The surface that this nanobody covered on its target, the [ribosomal protein bS18]-alanine N-acetyltransferase of Gammaproteobacteria, ran from a helix across several strands and out to their neighbouring loops. Tryptophans lay at the helical end, while the strands mixed acidic side chains with arginines and hydrophobic residues.

Target sequence: MSPMLTIIRPMTEADVPSIIEIDREIHYSSWTEEWFYRALKEPYRAYVVEQDHQIFGFAVMRYIADEGELLNIGMAKHQQHQGYGKQLFLYLIKTAQQKNIRHIFLEVRASNATARRLYEQCGFQPIDVRKAYYQLPQVEEAIVYQLNL

Starting nanobody, 126 residues: QVQLQESGGGLVQAGGSLRLSCAASGGTSGIRIMAWFRQAPGKAREFAAGIRILSGKIDYEDSVKGRFTISRDNAKNTMYLQMNSLKPEDTAVYYCAAEPPGGGGDIRDPDSDYYWGKGTQVTVSS

Modelled complex:
Amino acid sequence: MSPMLTIIRPMTEADVPSIIEIDREIHYSSWTEEWFYRALKEPYRAYVVEQDHQIFGFAVMRYIADEGELLNIGMAKHQQHQGYGKQLFLYLIKTAQQKNIRHIFLEVRASNATARRLYEQCGFQPIDVRKAYYQLPQVEEAIVYQLNL
Amino acid sequence: QVQLQESGGGLVQAGGSLRLSCAASGGTSGIRIMAWFRQAPGKAREFAAGIRILSGKIDYEDSVKGRFTISRDNAKNTMYLQMNSLKPEDTAVYYCAAEPPGGGGDIRDPDSDYYWGKGTQVTVSS
Repeated sequence: MSPMLTIIRPMTEADVPSIIEIDREIHYSSWTEEWFYRALKEPYRAYVVEQDHQIFGFAVMRYIADEGELLNIGMAKHQQHQGYGKQLFLYLIKTAQQKNIRHIFLEVRASNATARRLYEQCGFQPIDVRKAYYQLPQVEEAIVYQLNL
Repeated sequence: QVQLQESGGGLVQAGGSLRLSCAASGGTSGIRIMAWFRQAPGKAREFAAGIRILSGKIDYEDSVKGRFTISRDNAKNTMYLQMNSLKPEDTAVYYCAAEPPGGGGDIRDPDSDYYWGKGTQVTVSS
């Protein structure tokens, strides 16, 4: 049996309904459909992860000058903890380097130990704490991370 | 939906100082830019100063550079504008603005998808 091919590729309009379902599944405060359609245009770079023509992951970056911001990233619950999140994240870093990005920033819930471990394994360092940043399901601080490329 | 509350405006003599505050509440997750705009009577709303939340990079309109200082208190979700060496031409309503997720990233453009506060009046007498 041949191994299933995982593809990371640019997001298209046709992908947006699937991405919204993933976003709602994994986030307490999800993006609107309008924000995902805007993410298909400059200055955004949006990507999907698919296997066997099924989308199960996504990420949205914004580039301004030599800085990249990871605005949203998600993986369907069934595909979490299998290394796909790391593959997607490394793809984002490589793509940013190819565009001469020198710094990547992101924010994450303090309680999201899985994501924080991934970011730190990829060389991100915590640089700030944003108290009372997230409101749902309850008030929680955000940790801001930076990667220098 | 985020709500923005400005304070600190008032009447001051030329050469004086004021400190404006903007408290953000009600859904601040995903805000990437916070900025101050100002609008003099009969004029268009124009950019004064702004900060990119993640990087901390700051941008100033040329006419306020060196006199105004923008800063942010992460713990209070509050942005400040310290205004020194005030001139009569600084007289305006000052608006706090916040860019939601998915915004265009153009910090200086008042027609960007900003959420807006109600504004606070700054009047500088000669």

All structures and outcomes here were computed by a prediction model, not measured, and real binding may differ. Residues are numbered sequentially along each chain, not by an antibody scheme.

The starting design used all three of its binding loops, the CDRs. In CDR1, Arg32 formed a salt bridge with target Glu107. In CDR2, Leu54 and Ser55 lay against target Phe105, and in CDR3, Glu99 paired with target Arg62. Each variant was built on the best design so far, called the working design, and compared with it.

Arg32Glu + Gly102Asp versus the working design: far weaker predicted binding. Binder Arg32 had supplemented its salt bridge with hydrogen bonds to target Tyr133 and the Leu71 backbone, while the backbone of Gly102, in CDR3, had bonded to target Tyr44. The variant could not be placed reliably on the target. Reversing the charge beside target Glu107 plausibly turned attraction into repulsion, although the two substitutions could not be judged separately.

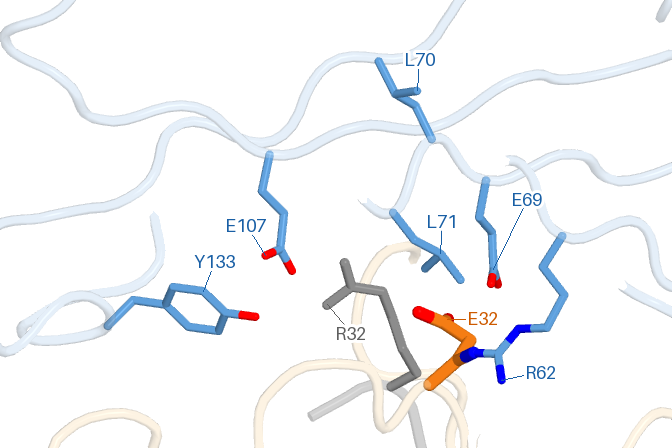
Arg32Glu near target Arg62, Leu71, Glu107 and Tyr133, with the old side chain gray, the new one orange and target residues blue. Only one of the repeated predictions is pictured each time, with dashes for its possible hydrogen bonds; the discussion ignores those that don't recur across predictions.

Relative to the working design, Leu54Glu made the modelled interaction far weaker. The CDR2 leucine had nestled among target Glu69, Phe105, Glu107 and Val144, and with glutamate there no dependable complex emerged. A likely reason is that the substitution gave up hydrophobic packing while bringing a negative charge close to two others.

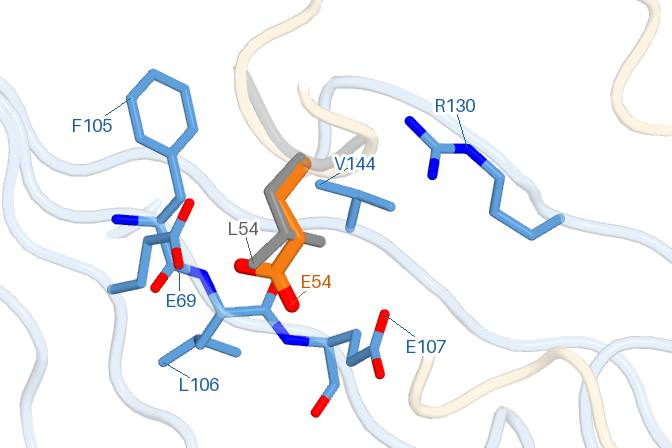
Leu54Glu, laid onto the earlier design's pose, among target Glu69, Phe105, Glu107 and Val144.

The Leu54Ile + Pro100Asn variant, set against the working design, was predicted to be a far weaker binder. Its position on the target was uncertain. Isoleucine is as hydrophobic as leucine but branches nearer the backbone, so it may have fitted poorly beside target Phe105. In CDR3, asparagine replaced a rigid proline ring that had rested on target Trp35. Either change, or both, could have been responsible.

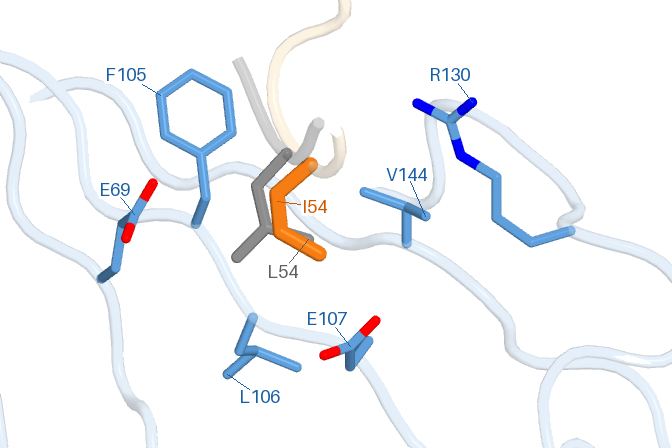
Leu54Ile with target Glu69, Phe105, Glu107 and Val144.

Glu99Leu was computed to be strongly affinity-reducing. Leucine could not replace the salt bridge from this CDR3 glutamate to target Arg62, and no trustworthy binding geometry was found. Binder Arg32 and Arg52 had both sat near that same arginine, so the glutamate may also have eased a crowding of positive charge.

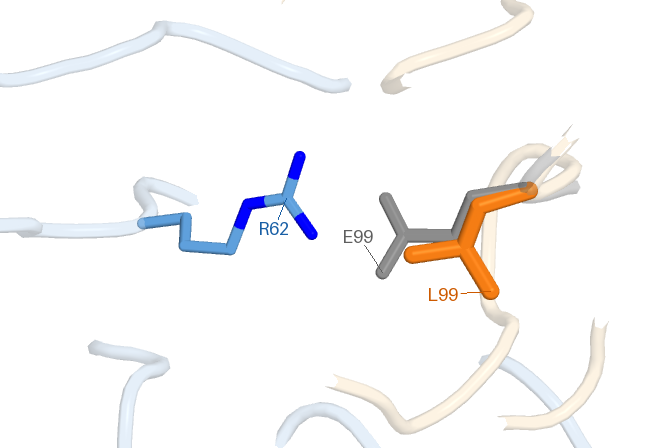
Glu99Leu, superimposed on the earlier design's pose, beside target Arg62.

The modelled interface after Arg52Lys + Gly103Tyr was plausibly less stable. Arg52, in CDR2, had leaned on target Ile64, and the backbone of Gly103, in CDR3, had hydrogen-bonded to target Tyr44 and Arg62. The new complex was too uncertain for its contacts to be read. A bulky ring might have prevented that close backbone approach, but the shorter lysine could also have contributed.

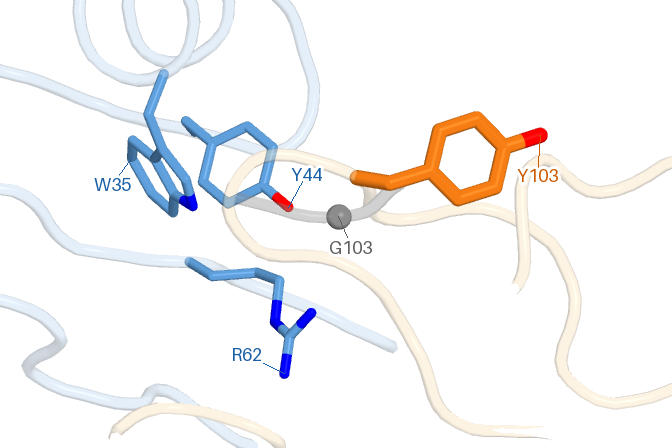
Gly103Tyr with target Trp35, Tyr44 and Arg62.

Gly30Asp + Gly104Asp was, by prediction, probably a better binder. In CDR1, Asp30 hydrogen-bonded to target Trp31 and lay against Trp35, while the backbone bond to target Tyr133 passed from binder position 30 to Ser29. Position 104, in CDR3, only grazed the target before and after. Some contacts were lost, including the salt bridge from binder Lys57 to target Asp66. The visible gains centred on position 30, but the pair could only be credited together, and both entered the working design.

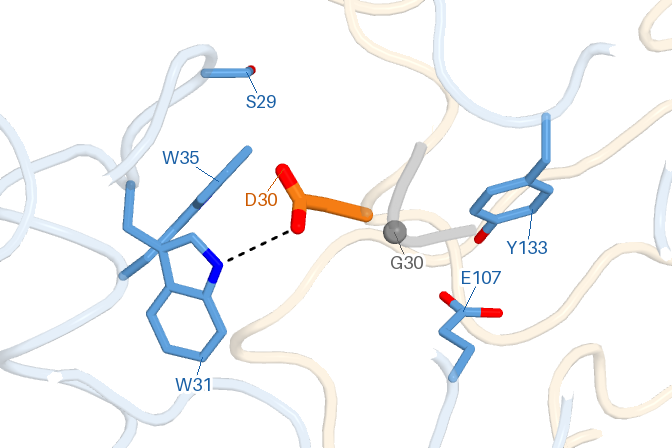
Gly30Asp near target Trp31, Trp35 and Tyr133.

Glu99Ile + Asp104Ala versus the new working design: much weaker expected binding. The model found no convincing arrangement for the two proteins. Both substitutions removed a negative charge near target Arg62, one from its salt-bridge partner and one from the periphery. Given the earlier Glu99Leu result, losing the salt bridge may have been enough, though a cost from Asp104Ala could not be excluded.

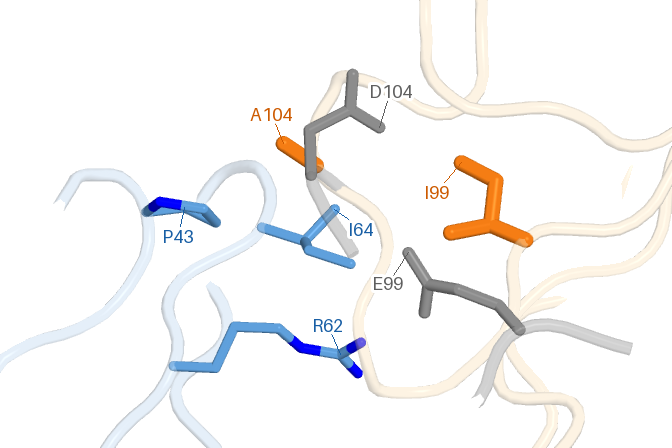
Glu99Ile and Asp104Ala with target Pro43, Arg62 and Ile64.

Relative to the working design, Asp30Lys + Asp113His made the predicted interaction stronger. Binder Lys30 lay along target Ser29, Trp31 and Trp35 and hydrogen-bonded to that serine's backbone. In CDR3, His113 replaced a salt bridge to target Arg38 with a hydrogen bond and packing. Since opposite charges at position 30 had each appeared in an improved variant, reaching the tryptophans may have mattered more than charge, although neither was tested alone. Both substitutions were carried forward.

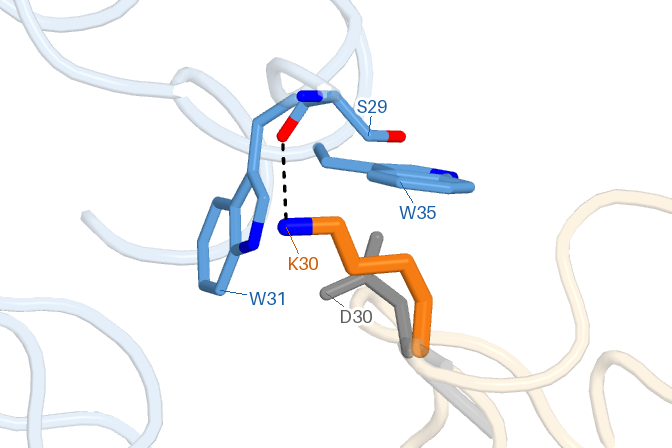
Asp30Lys beside target Ser29, Trp31 and Trp35.

The Gly102Met variant, set against the working design, was a stronger binder in the model. This CDR3 position kept its backbone hydrogen bonds to target Arg38 and Tyr44, and its new side chain settled among target Trp31, Trp35, Arg38, Ala39 and Tyr44. Flexible and nonpolar, methionine probably filled an aromatic-lined space that glycine had left empty. Binder Lys30 lost its contacts with target Ser29 and Trp31, while binder Arg52 gained a salt bridge to target Glu67 and a hydrogen bond to the Ile64 backbone. Met102 joined the working design.

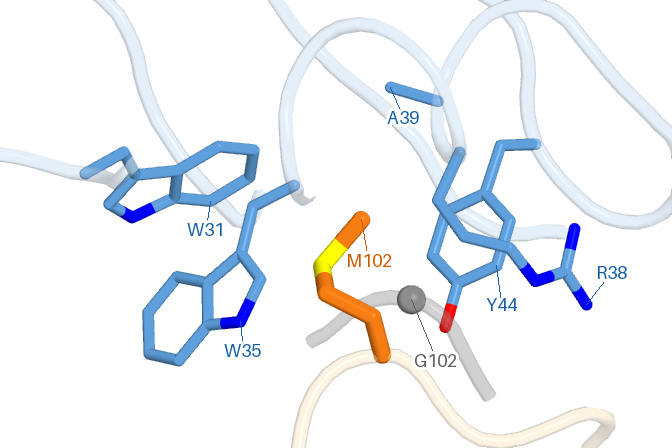
Gly102Met among target Trp31, Trp35, Arg38, Ala39 and Tyr44.

Ser55Arg + Glu99Asp was predicted to be sharply affinity-reducing. In CDR2, Arg55 turned a hydrogen bond with target Glu67 into a salt bridge, but Asp99 lost its hold on target Arg62. The nanobody shifted, and CDR1 gave up contacts with target Trp35 and Tyr133. Aspartate is one carbon shorter than glutamate, so it may have had the charge without the reach, though the larger Arg55 could also have driven the shift.

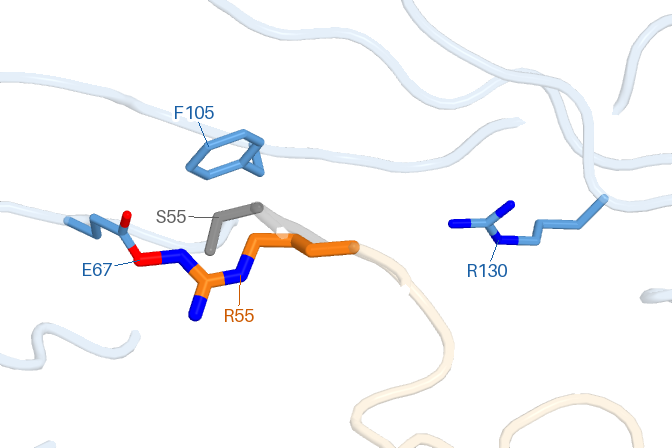
Ser55Arg with target Glu67, Phe105 and Arg130.

The computed interface after Ser29Gly + Ile53Val was plausibly as stable as before. Binder position 29 stopped packing against target Tyr133 but kept its hydrogen bond to it, which came from the backbone and needed no side chain. In CDR2, valine merely brushed target Arg130, as isoleucine had. Neither substitution was adopted.

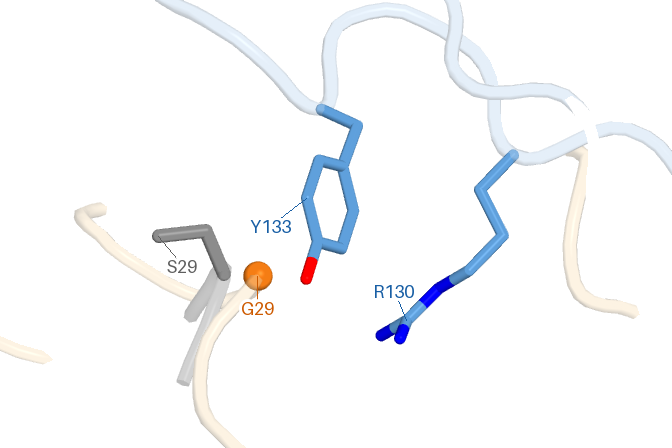
Binder Ser29Gly near target Arg130 and Tyr133.

Asp104Gly, which restored the starting residue, probably gave a worse binder according to the model. Both residues only skimmed target Arg38, Pro43 and Arg62, so direct contacts did not explain the decline. Elsewhere, binder Arg52 lost its bonds to target Ile64 and Glu67. The aspartate may have helped through longer-range attraction to the target's arginines or by shaping the loop, and it was retained.

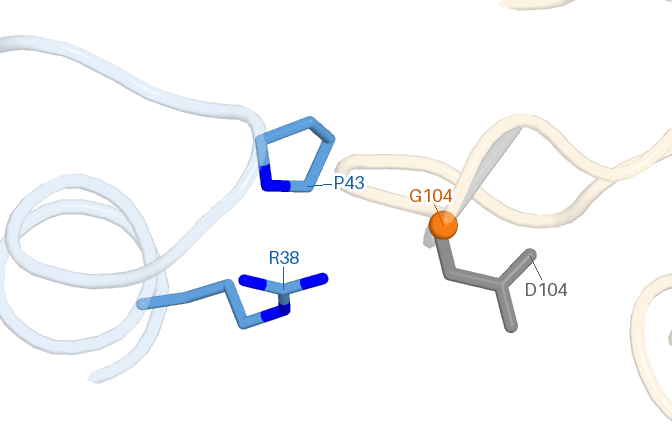
Asp104Gly beside target Arg38 and Pro43.

Thr28Lys versus the working design: stronger predicted binding. The CDR1 threonine had made no consistent contact, and the lysine only lightly met target Ala132, Tyr133 and Gln135. The clearer gains lay elsewhere: the backbone of binder Ile31 bonded to target Arg130, and Arg72, in the nanobody's framework, traded its closeness to that like charge for a salt bridge with target Asp128. The benefit therefore seemed indirect, perhaps a small adjustment of fit. Lys28 was carried forward.

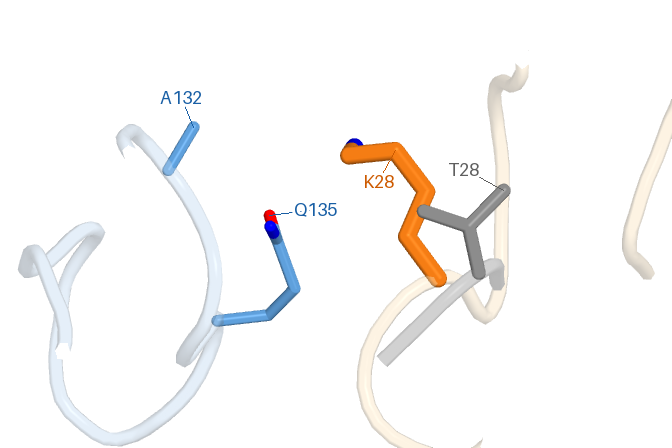
Thr28Lys near target Ala132 and Gln135.

Relative to the working design, Lys57Arg made the modelled interaction neither stronger nor weaker. The CDR2 lysine had formed a salt bridge with target Asp66, whereas arginine bridged to both Asp66 and Glu67. Either positive side chain apparently suited this acidic patch, and an extra salt bridge often adds little when water competes for the charges. Lysine stayed.

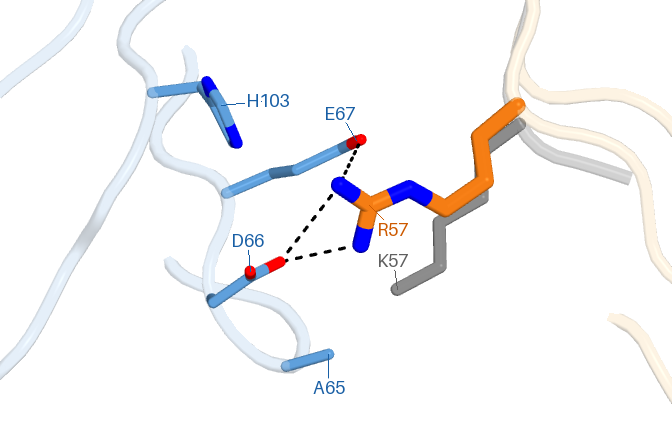
Lys57Arg with target Ala65, Asp66, Glu67 and His103.

The Gly103Phe variant, set against the working design, was expected to bind far more weakly. The glycine's backbone had bonded to target Tyr44 and Arg62, and with phenylalanine the nanobody had no well-defined placement. This echoed the variant containing Gly103Tyr, now with position 103 isolated. The loop probably had no room for a ring there, or needed backbone angles that glycine adopts most easily.

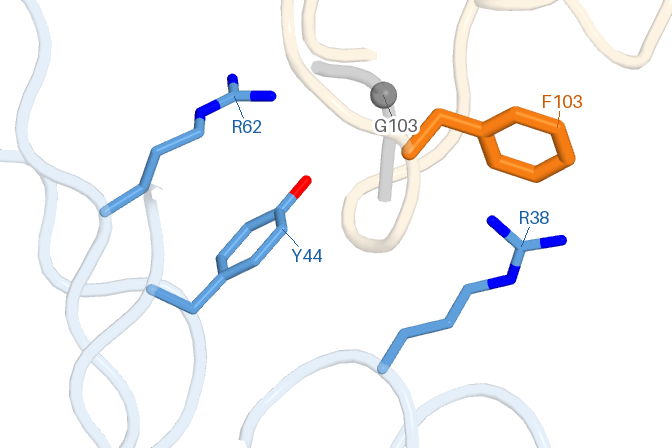
Gly103Phe near target Arg38, Tyr44 and Arg62.

The best design overall carried Thr28Lys + Gly30Lys + Gly102Met + Gly104Asp + Asp113His. It was predicted to bind far better than the starting nanobody, and its interface was modelled with confidence.

Final sequence: QVQLQESGGGLVQAGGSLRLSCAASGGKSKIRIMAWFRQAPGKAREFAAGIRILSGKIDYEDSVKGRFTISRDNAKNTMYLQMNSLKPEDTAVYYCAAEPPMGDGDIRDPDSHYYWGKGTQVTVSS

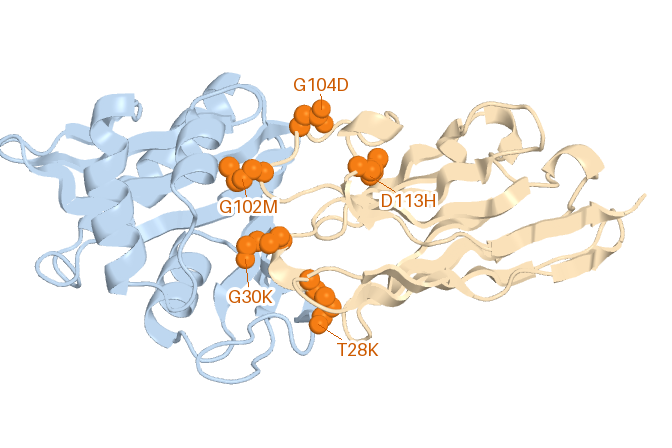
The whole final complex, with the target pale blue, the binder pale orange and the side chains that differ from the start as orange spheres.

On the target's strands, the predictions favoured a binder with glutamate at 99 to reach target Arg62 and leucine at 54 to cover target Phe105 and Val144. They also supported positive side chains facing the target's acids: Arg32 at Glu107, Arg52 at Glu67, and lysine or arginine at 57 beside Asp66, although the first two were never changed alone. Framework Arg72 and Asn74 extended the interface to target Asp128.

Toward the helix, the predictions favoured a flexible hydrophobic side chain, methionine, at binder position 102, followed by a glycine at 103 whose backbone could meet target Tyr44 and Arg62. At the rim, binder Lys28 and Asp104 each helped despite little direct contact, whereas Lys30 and His113 were supported only as a pair. The changes to avoid, on this computed evidence, were an acid at 54 and probably at 32, a nonpolar or perhaps merely shorter side chain at 99, and an aromatic ring at 103.